# Reading an antibody interface with a DUF1330 domain-containing protein

The target was a DUF1330 domain-containing protein from Actinomycetes, possibly one domain of it: MAARDDSQNDHLLCCLLWAREGRLQDLHDYEDAVLAFLPDHGAEVSLRVFGDGTETDPVEVQLLRFPDPRAVEVFVADPRRGALSGERERAVARTVTFPVTVPAARGAGVAGS

The starting binder was an antibody Fv: VH: QVQLQESGPGLVKPSETLSLTCTVSGFSVSDYLWHWVRQAPGKGLEWLGVIQYELITLYNTPFTSRLTISVDTSKNQFSLKLSSVTAADTAVYYCARQYDGAFDHWGQGTLVTVSS VL: EIVLTQSPDFQSVTPKEKVTITCRASQSVSKYLHWYQQKPDQSPKLLIKHASKLESGIPSRFSGSGSGTDFTLTINSLEAEDAATYYCQQASGYPLTFGQGTKLEIK

Computed backbone of the complex, before any changes:
């Protein structure tokens, strides 16, 4: 079976999250619940990393892979996310989300090239 | 205090476009998710679609070719247009706000009759 | 599309009785099921969200239970003003869908 082309032509979102004071774990718990909806949209977590959390630094950074731009829209509007609004208001101070791309292989200064 | 009010013509001829507006007071139409739901006489509730300002609009599958939902932030309104109507589109049309996952506020509803 | 089937379609009830209405989903909706009451010539009114959470301002005689595919709305001591049609609605995924409704009338 040939490699699936849709896995190599995905739409990536970068999401940065800041916790309210004292709510770092609550933020991660909230995101655990939200990210569990991704498979229903044909999507997945490509990378998820946690920070120590400062006023300026996010406590969580995510790269989310979607099969197409419509899947992003449907996930953002997923009706189940409304059920978590109380948890979100309690834990999340700030969210920044933006599309990103994986660059083509980039040349580095290779000796003799 | 949130209030939703549907407005538009109560009678539409077959093959024409049904056009309704929901006026929102108490909250900004730019916030929340806003829905249209209809109910044919003596029948149950049917979800038509949803809009979230500047993000997304989704429609129920049978309506994807005929239905448009839009927002006018200057008037704090969102609207529904349903083209190529038939008698089967005769219904009471409701606008609704989604909050905490459910429809917690509904307009009064407006009856639209499709008749030749 | 997730189909919700309510039972019964219609029930004639006596005041102060306990009334049970069921809603069965064609696939799991987890807890993302809501109940609405609609009186004649009125808009629907939210009663229960997330299967069991009573909406603010709704009398405590109303309660909801269930998860997955099987859900129940209970009216513990029916009052005359509870004569209405009741709808379940899933919010697990698009398109959002409603049950066909259960009409309660007072004997």
């Amino acid at each position: 079976m040939a490699a699936r082309d849709d896995s190599q032509n995905d739409h990536l979102l970068c999401c940065l999250l800041w916790a309210r004071e004292g709510r770092l774990q609550d933020l991660h718990d909230y995101e655990d619940a939200v990210l569990a909806f991704l498979p229903d949209h044909g999507a997945e977590v490509s990378l998820r990393v946690f920070g120590d959390g400062t006023e300026t630094d996010p406590v969580e950074v995510q790269l989310l892979r979607f099969p197409d731009p419509r899947a992003v829209e449907v996930f953002v509007a997923d009706p189940r996310r409304g059920a978590l609004s109380g948890e979100r208001e309690r834990a999340v101070a700030r969210t920044v989300t933006f599309p990103v791309t994986v660059p083509a292989a980039r040349g580095a200064g290779v000796a003799g090239s | 205090q949130v209030q939703l009010q549907e407005s538009g013509p109560g009678l539409v001829k077959p093959s024409e476009t049904l056009s309704l507006t929901c006026t929102v007071s108490g909250f900004s139409v730019s916030d929340y998710l806003w829905h249209w739901v209809r109910q044919a006489p003596g029948k149950g509730l049917e979800w038509l679609g949803v809009i979230q300002y500047e993000l997304i609009t989704l429609y129920n599958t049978p309506f994807t070719s005929r239905l448009t939902i839009s927002v006018d932030t200057s008037k704090n309104q969102f609207s529904l247009k349903l083209s190529s109507v038939t008698a089967a589109d005769t219904a009471v049309y409701y606008c609704a706000r989604q909050y905490d996952g459910a429809f917690d506020h509904w307009g009064q509803g407006t009856l639209v009759t499709v008749s030749s | 599309e997730i189909v919700l089937t309510q039972s019964p379609d219609f029930q004639s009830v006596t005041p102060k009785e306990k009334v049970t209405i069921t809603c069965r989903a064609s696939q799991s909706v987890s807890k993302y099921l809501h109940w609405y009451q609609q009186k004649p010539d009125q808009s629907p009114k939210l009663l229960i969200k997330h299967a069991s959470k009573l909406e603010s301002g709704i009398p405590s005689r109303f309660s909801g239970s269930g998860s997955g595919t099987d859900f129940t709305l209970t009216i513990n001591s029916l009052e005359a003003e509870d004569a209405a049609t009741y709808y379940c609605q899933q919010a697990s995924g698009y398109p959002l869908t409603f049950g066909q409704g259960t009409k309660l009338e007072i004997k």

At the outset, VH lay against target Glu73, Val74, Val76 and Ala77, while VL met target Phe37, Ala77, Pro79, Arg80 and Ala83, a largely helical site. Numbering is sequential along each chain, and binder residues are marked VH or VL. All structures and outcomes here are computed predictions, plausible but never measured.

## CDR-H2 and the CDR3 loops

In the first trial, introducing VH D100M and VL L96T decreased predicted affinity. VH Asp100 had grazed target Gly82, Ala83 and Ser85, and VL Leu96 had rested against target Pro79. The variant could not be placed reliably. A smaller, polar threonine may have covered the proline poorly, but neither change was isolated. The starting design remained the current lead.

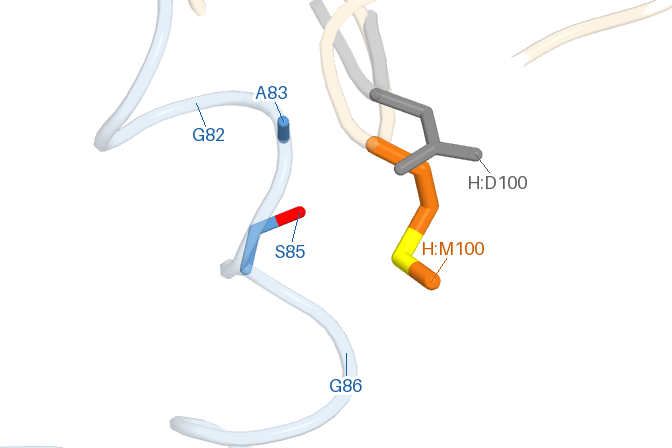
VH D100M near target Gly82, Ala83, Ser85 and Gly86, with the old side chain gray, the new one orange and target residues blue. Here and below, any dashes link polar atoms that lie close in one sampled model; some don't hold up in repeat predictions, and the text doesn't count them.

The VH I56V and L58I variant, set against the current lead, was a stronger predicted binder. VH Val56 kept the isoleucine's contacts with target Glu73 and Ala77 but gave up Val74. VH Ile58 settled against that valine, which the leucine had only brushed, so the pair perhaps shared this hydrophobic patch better. Both changes were kept.

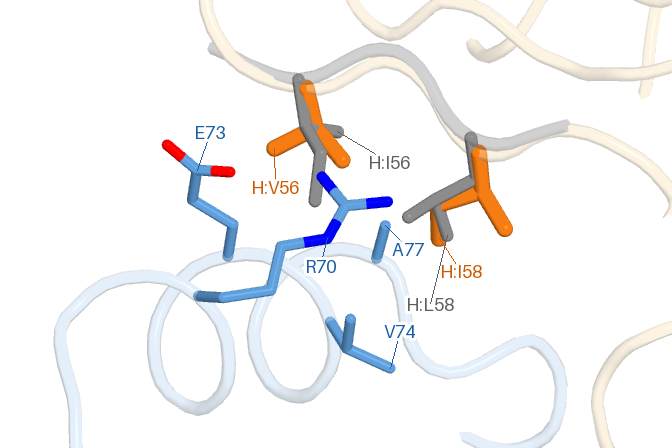
VH I56V and L58I beside target Arg70, Glu73, Val74 and Ala77.

The computed effect of VH Q52N, Q98E and D100L on binding was an improvement, and all were carried forward. VH Asn52 stayed near target Ala77 but left Val76, VH Glu98 skimmed target Gly82 as well as Pro79, and VH Leu100 added target Gly86 to the aspartate's neighbours. These contacts were too faint to explain the gain.

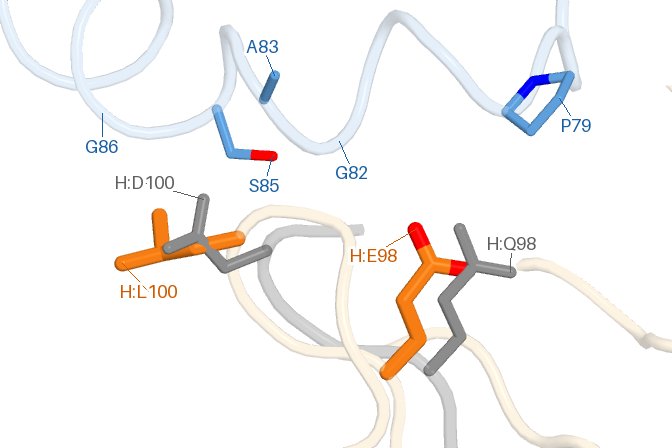
VH D100L and Q98E near target Pro79, Gly82, Ala83, Ser85 and Gly86.

## CDR-L3 and its surroundings

For VH L33N with VL G93S, predicted affinity was higher than the current lead's. VH position 33 had no lasting target contact with either residue, and VL position 93 stayed at the edge of target Pro79. VH Val56 regained packing against target Ala77, so the benefit may have been indirect. Both changes stayed.

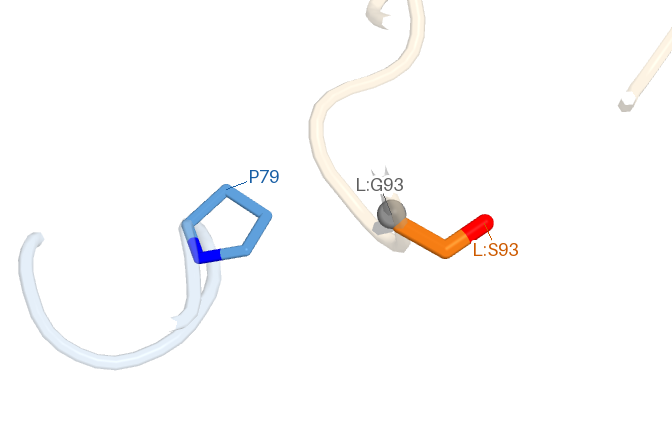
VL G93S beside target Pro79.

With the binder carrying VH E54L, VH L100D and VL Y94M, affinity was expected to rise. VH Glu54 had hardly reached target Val76, whereas leucine packed against Val76 and Thr95, whose methyl groups suit a nonpolar partner. The restored VH Asp100 replaced glancing contacts with a backbone hydrogen bond to target Ser85. VL Met94 still covered target Pro79 but lost the tyrosine's packing and hydrogen bond at Ala77.

Elsewhere, VH Asp31 gained a backbone hydrogen bond to target Arg88, and VH Tyr32 gained packing and a hydrogen bond with target Glu89. These gains apparently outweighed the losses, which included VH Val56 against target Ala77 and VH Ile58 against target Val74. No single change could be credited, and the variant became the current lead.

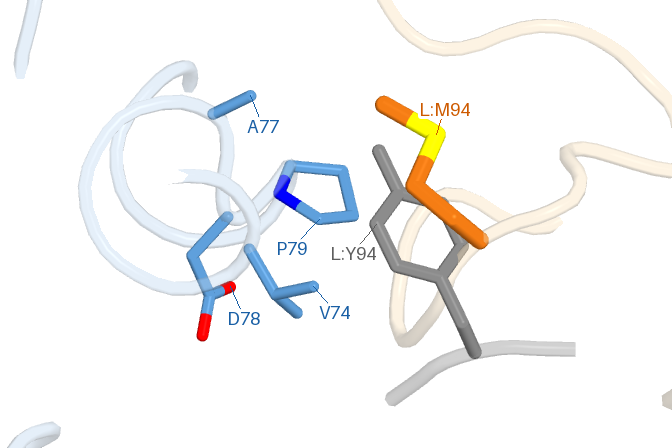
VL Y94M with target Val74, Ala77, Asp78 and Pro79.

With VL Y32F, A91V and S93T in place, the binder was predicted to bind worse, and the changes were dropped. VL Phe32 lay against target Arg80 and Ala83 as the tyrosine had, and the other changed positions stayed peripheral. However, VH Asp31 and Tyr32 lost their hold on target Arg88 and Glu89, suggesting that small VL changes could shift how the whole Fv sat.

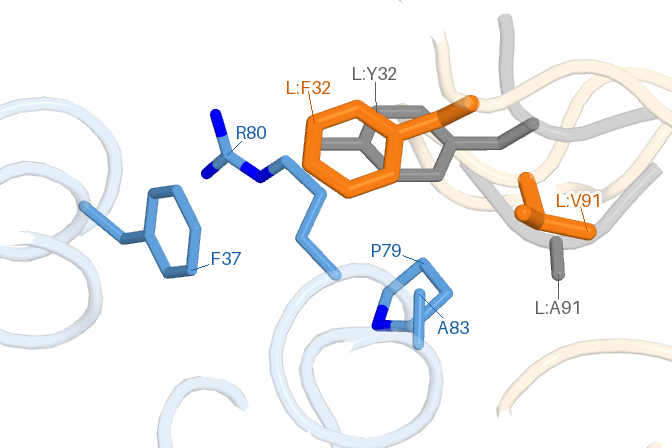
VL Y32F and A91V with target Phe37, Pro79, Arg80 and Ala83.

## CDR-H3 and CDR-L1 along the helix

Introducing VH Y99L and D100I sharply decreased predicted affinity, so neither was kept. VH Tyr99 had lain on target Gly86 and hydrogen-bonded to Glu89, while VH Asp100 had made its backbone bond to target Ser85. No dependable complex emerged. Leucine lacks the tyrosine's hydroxyl and flat ring, and the branched isoleucine may have strained the loop.

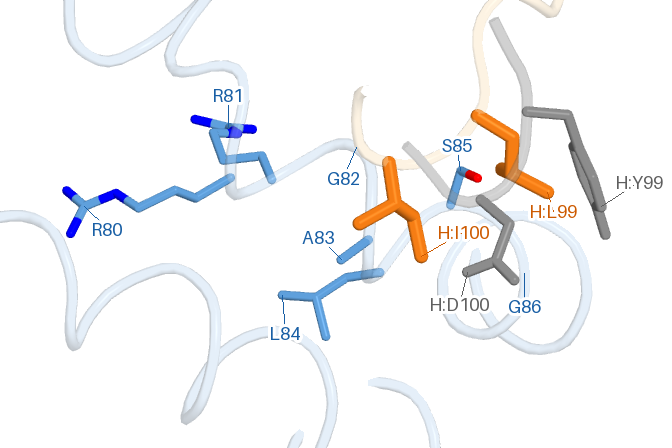
VH D100I and Y99L laid onto the earlier design's pose, along target Arg80 to Gly86.

The VL Y32K and S93D variant was a far weaker predicted binder than the current lead and was discarded. VL Tyr32 had covered target Arg80 and Ala83, while VL Ser93 had merely skirted target Pro79. The new binding geometry was unresolved, but lysine would remove an aromatic surface and bring a positive charge near the arginine.

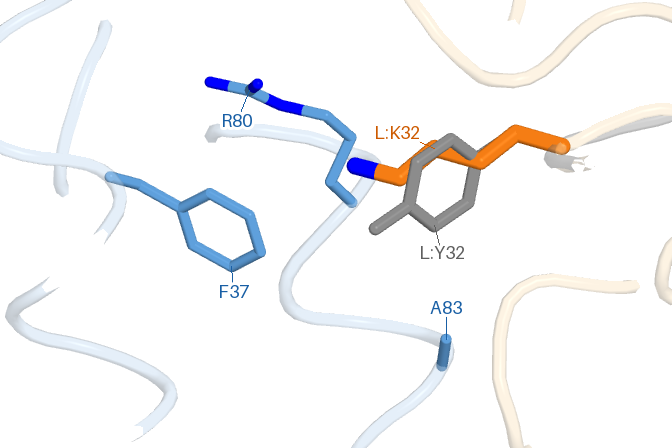
VL Y32K laid onto the earlier design's pose, near target Phe37, Arg80 and Ala83.

The modelled effect of VH G101E and VL Y32N on binding was a large reduction, and the current lead stood. VH Gly101 had formed a backbone-to-backbone hydrogen bond with target Gly82, an approach probably too close to admit glutamate. Asparagine would also cover less of target Arg80 and Ala83 than VL Tyr32 had. Without a reliable pose, both explanations remained inferences.

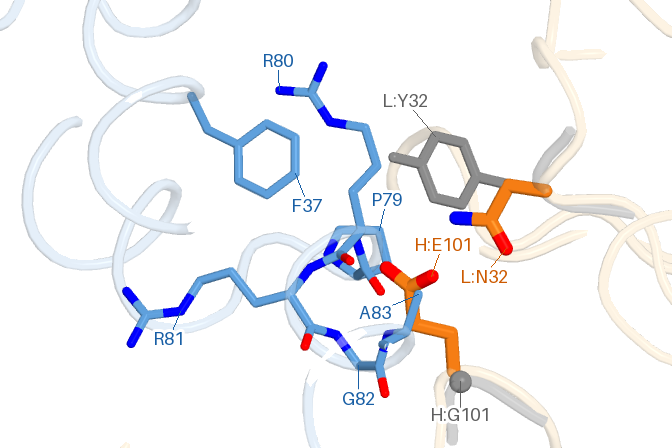
VH G101E and VL Y32N laid onto the earlier design's pose, near target Phe37 and Pro79 to Ala83.

## Across the VH and VL loops

For VH I58V with VL S93T, predicted affinity was similar, and the current lead was retained. The shorter VH Val58 only grazed target Ala77, where isoleucine had packed, and VH Val56 lost target Glu73. VL position 93 stayed marginal to target Pro79. This edge seemed to tolerate looser packing.

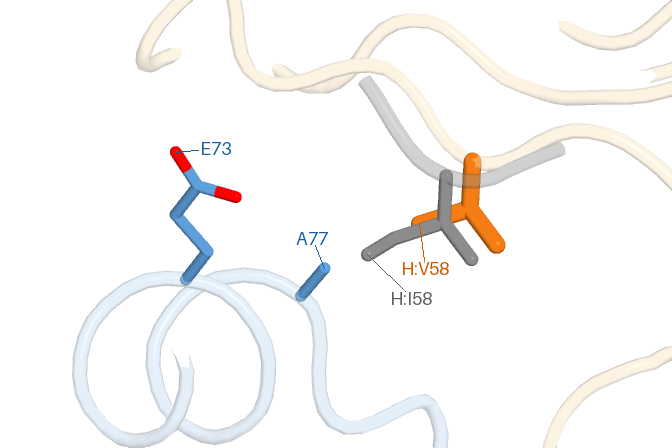
VH I58V beside target Glu73 and Ala77.

With the binder carrying VH G101H and VL L96Y, affinity was expected to fall steeply. Both changes put rings where smaller residues had fitted, VH Gly101 against target Gly82 and VL Leu96 against target Pro79. Crowding was a likely cause, although no trustworthy structure showed it. Neither change was adopted.

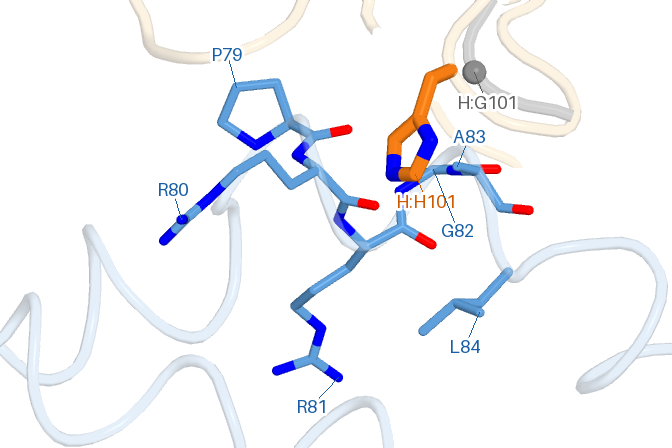
VH G101H laid onto the earlier design's pose, along target Pro79 to Leu84.

With VH Y53P, L54G and Y99G in place, modelled binding was worse, and the variant was set aside. VH Tyr53 had leaned on target Arg88, VH Leu54 on target Val76 and Thr95, and VH Tyr99 had engaged target Gly86 and Glu89. None of the smaller replacements held a steady contact, and VH Asp31 and Tyr32 also let go. A new backbone hydrogen bond from VH Thr57 to target Arg70 evidently did not compensate.

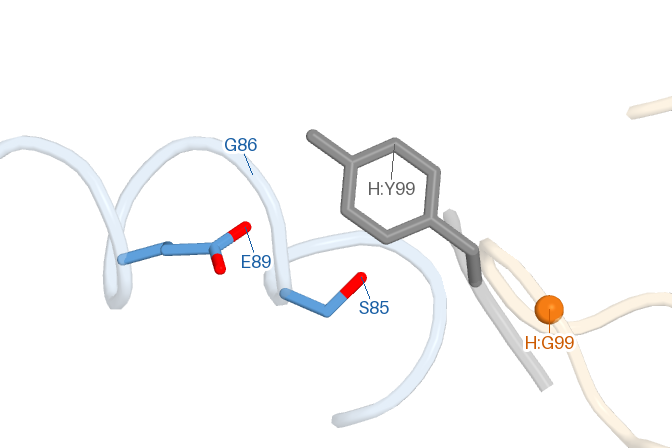
VH Y99G with target Ser85, Gly86 and Glu89.

Introducing VH G101H with VL Y32F greatly decreased predicted affinity, so the current lead stayed. The variant had no well-defined placement. Phenylalanine had earlier preserved the packing of VL Tyr32 against target Arg80 and Ala83, so suspicion fell more on histidine obstructing the backbone approach to target Gly82, though the missing hydroxyl could have contributed.

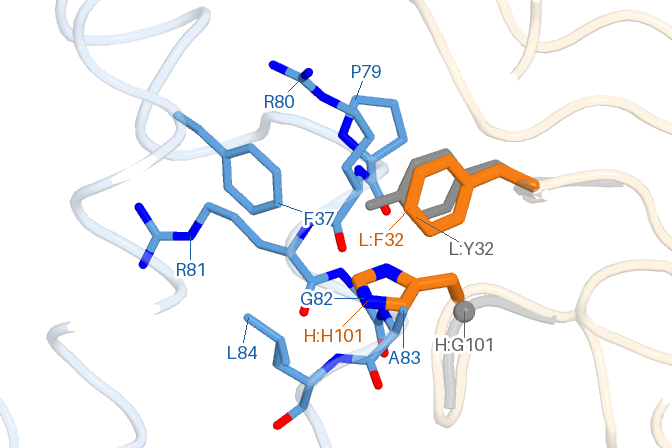
VL Y32F and VH G101H laid onto the earlier design's pose, near target Phe37 and Pro79 to Leu84.

The variant with VH S30G, VH V56I and VL G93S was predicted to bind about as well as the current lead and did not replace it. VH position 30 still had no stable contact, VH Ile56 met target Glu73 and Val76 just as valine had, and VL position 93 still only brushed target Pro79.

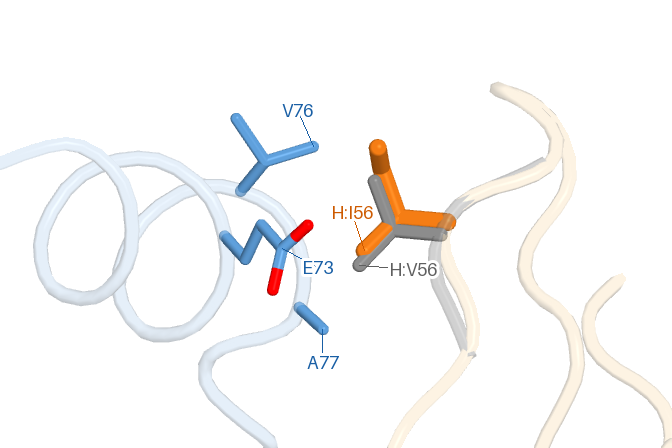
VH V56I beside target Glu73, Val76 and Ala77.

## CDR-H1 and the neighbouring VH loops

The predicted effect of VH Y32L, I58L and D100L on binding was a large reduction, and none was kept. The original residues had engaged target Glu89, Ala77 and Ser85 respectively, and the new contacts could not be established. Earlier leads had carried leucine at VH positions 58 and 100, which pointed tentatively to the loss of VH Tyr32, since a leucine side chain cannot hydrogen-bond to glutamate.

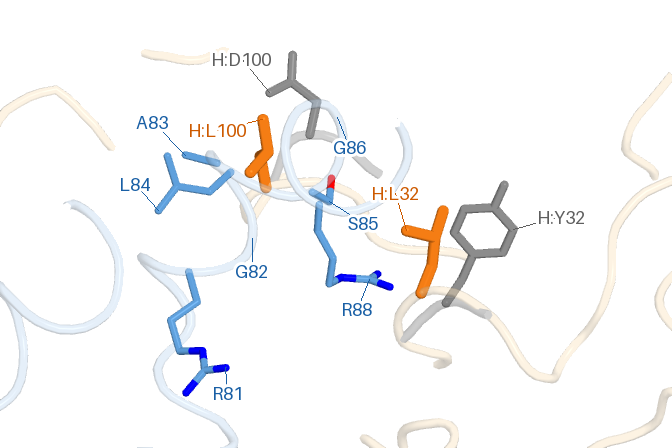
VH D100L and Y32L laid onto the earlier design's pose, near target Arg81 to Gly86 and Arg88.

For VH Y32R, I58E and D100N, predicted affinity was lower, leaving the current lead in place. VH Arg32 exchanged the tyrosine's packing and hydrogen bond for a salt bridge with target Glu89, VH Glu58 still met target Ala77, and VH Asn100 bonded to the backbone of target Gly86 in place of the Ser85 bond. VH Tyr99 slid from target Gly86 to Ser85, VH Asp31 lost target Arg88, and VH Leu54 lost target Thr95. Charge pairing seemingly could not offset the disturbed fit.

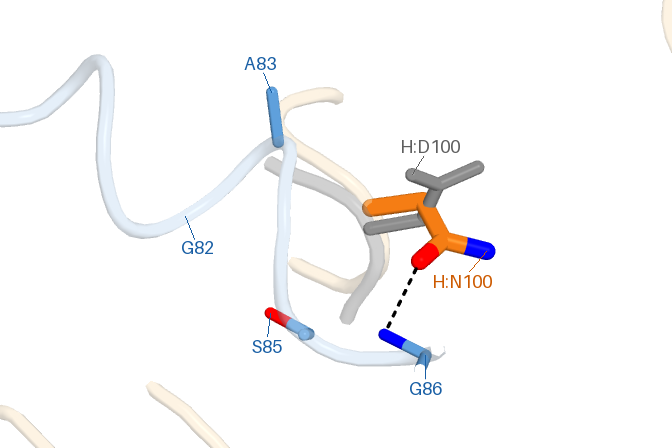
VH D100N with target Gly82, Ala83, Ser85 and Gly86.

## The whole interface

The best design came from the fifth trial and was predicted to bind far better than the start. It carried VH L33N, Q52N, E54L, I56V, L58I and Q98E, plus VL G93S and Y94M: VH: QVQLQESGPGLVKPSETLSLTCTVSGFSVSDYNWHWVRQAPGKGLEWLGVINYLLVTIYNTPFTSRLTISVDTSKNQFSLKLSSVTAADTAVYYCAREYDGAFDHWGQGTLVTVSS VL: EIVLTQSPDFQSVTPKEKVTITCRASQSVSKYLHWYQQKPDQSPKLLIKHASKLESGIPSRFSGSGSGTDFTLTINSLEAEDAATYYCQQASSMPLTFGQGTKLEIK

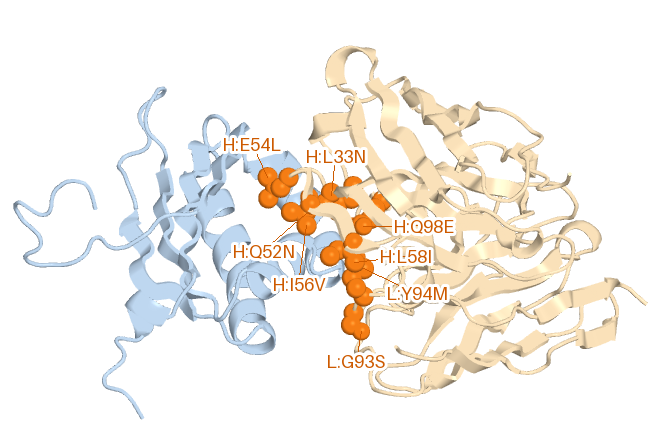
The final complex, with the target pale blue, the binder pale orange and side chains that differ from the start as orange spheres.

The predictions favored a close CDR-H3 approach, with VH Gly101 at target Gly82 and VH Asp100 at target Ser85, although leucine had served at VH position 100 in an earlier lead. Around that, they favored tyrosines: VH Tyr32 and Tyr99 bonding to target Glu89, VH Tyr53 against target Arg88, and VL Tyr32 over target Arg80 and Ala83. VH Asn52 also bonded to the backbone of target Val76, and VL His50 met target Ala83.

Nonpolar side chains suited the rest, with VH Leu54 at target Val76 and Thr95, and VL Met94 and Leu96 around target Pro79. Valine or isoleucine served at VH positions 56 and 58. Because changes came in groups, individual preferences remained inferences, but the predictions argued against bulk at VH position 101, removing those tyrosines, or replacing VL Leu96 with a small polar or large aromatic residue.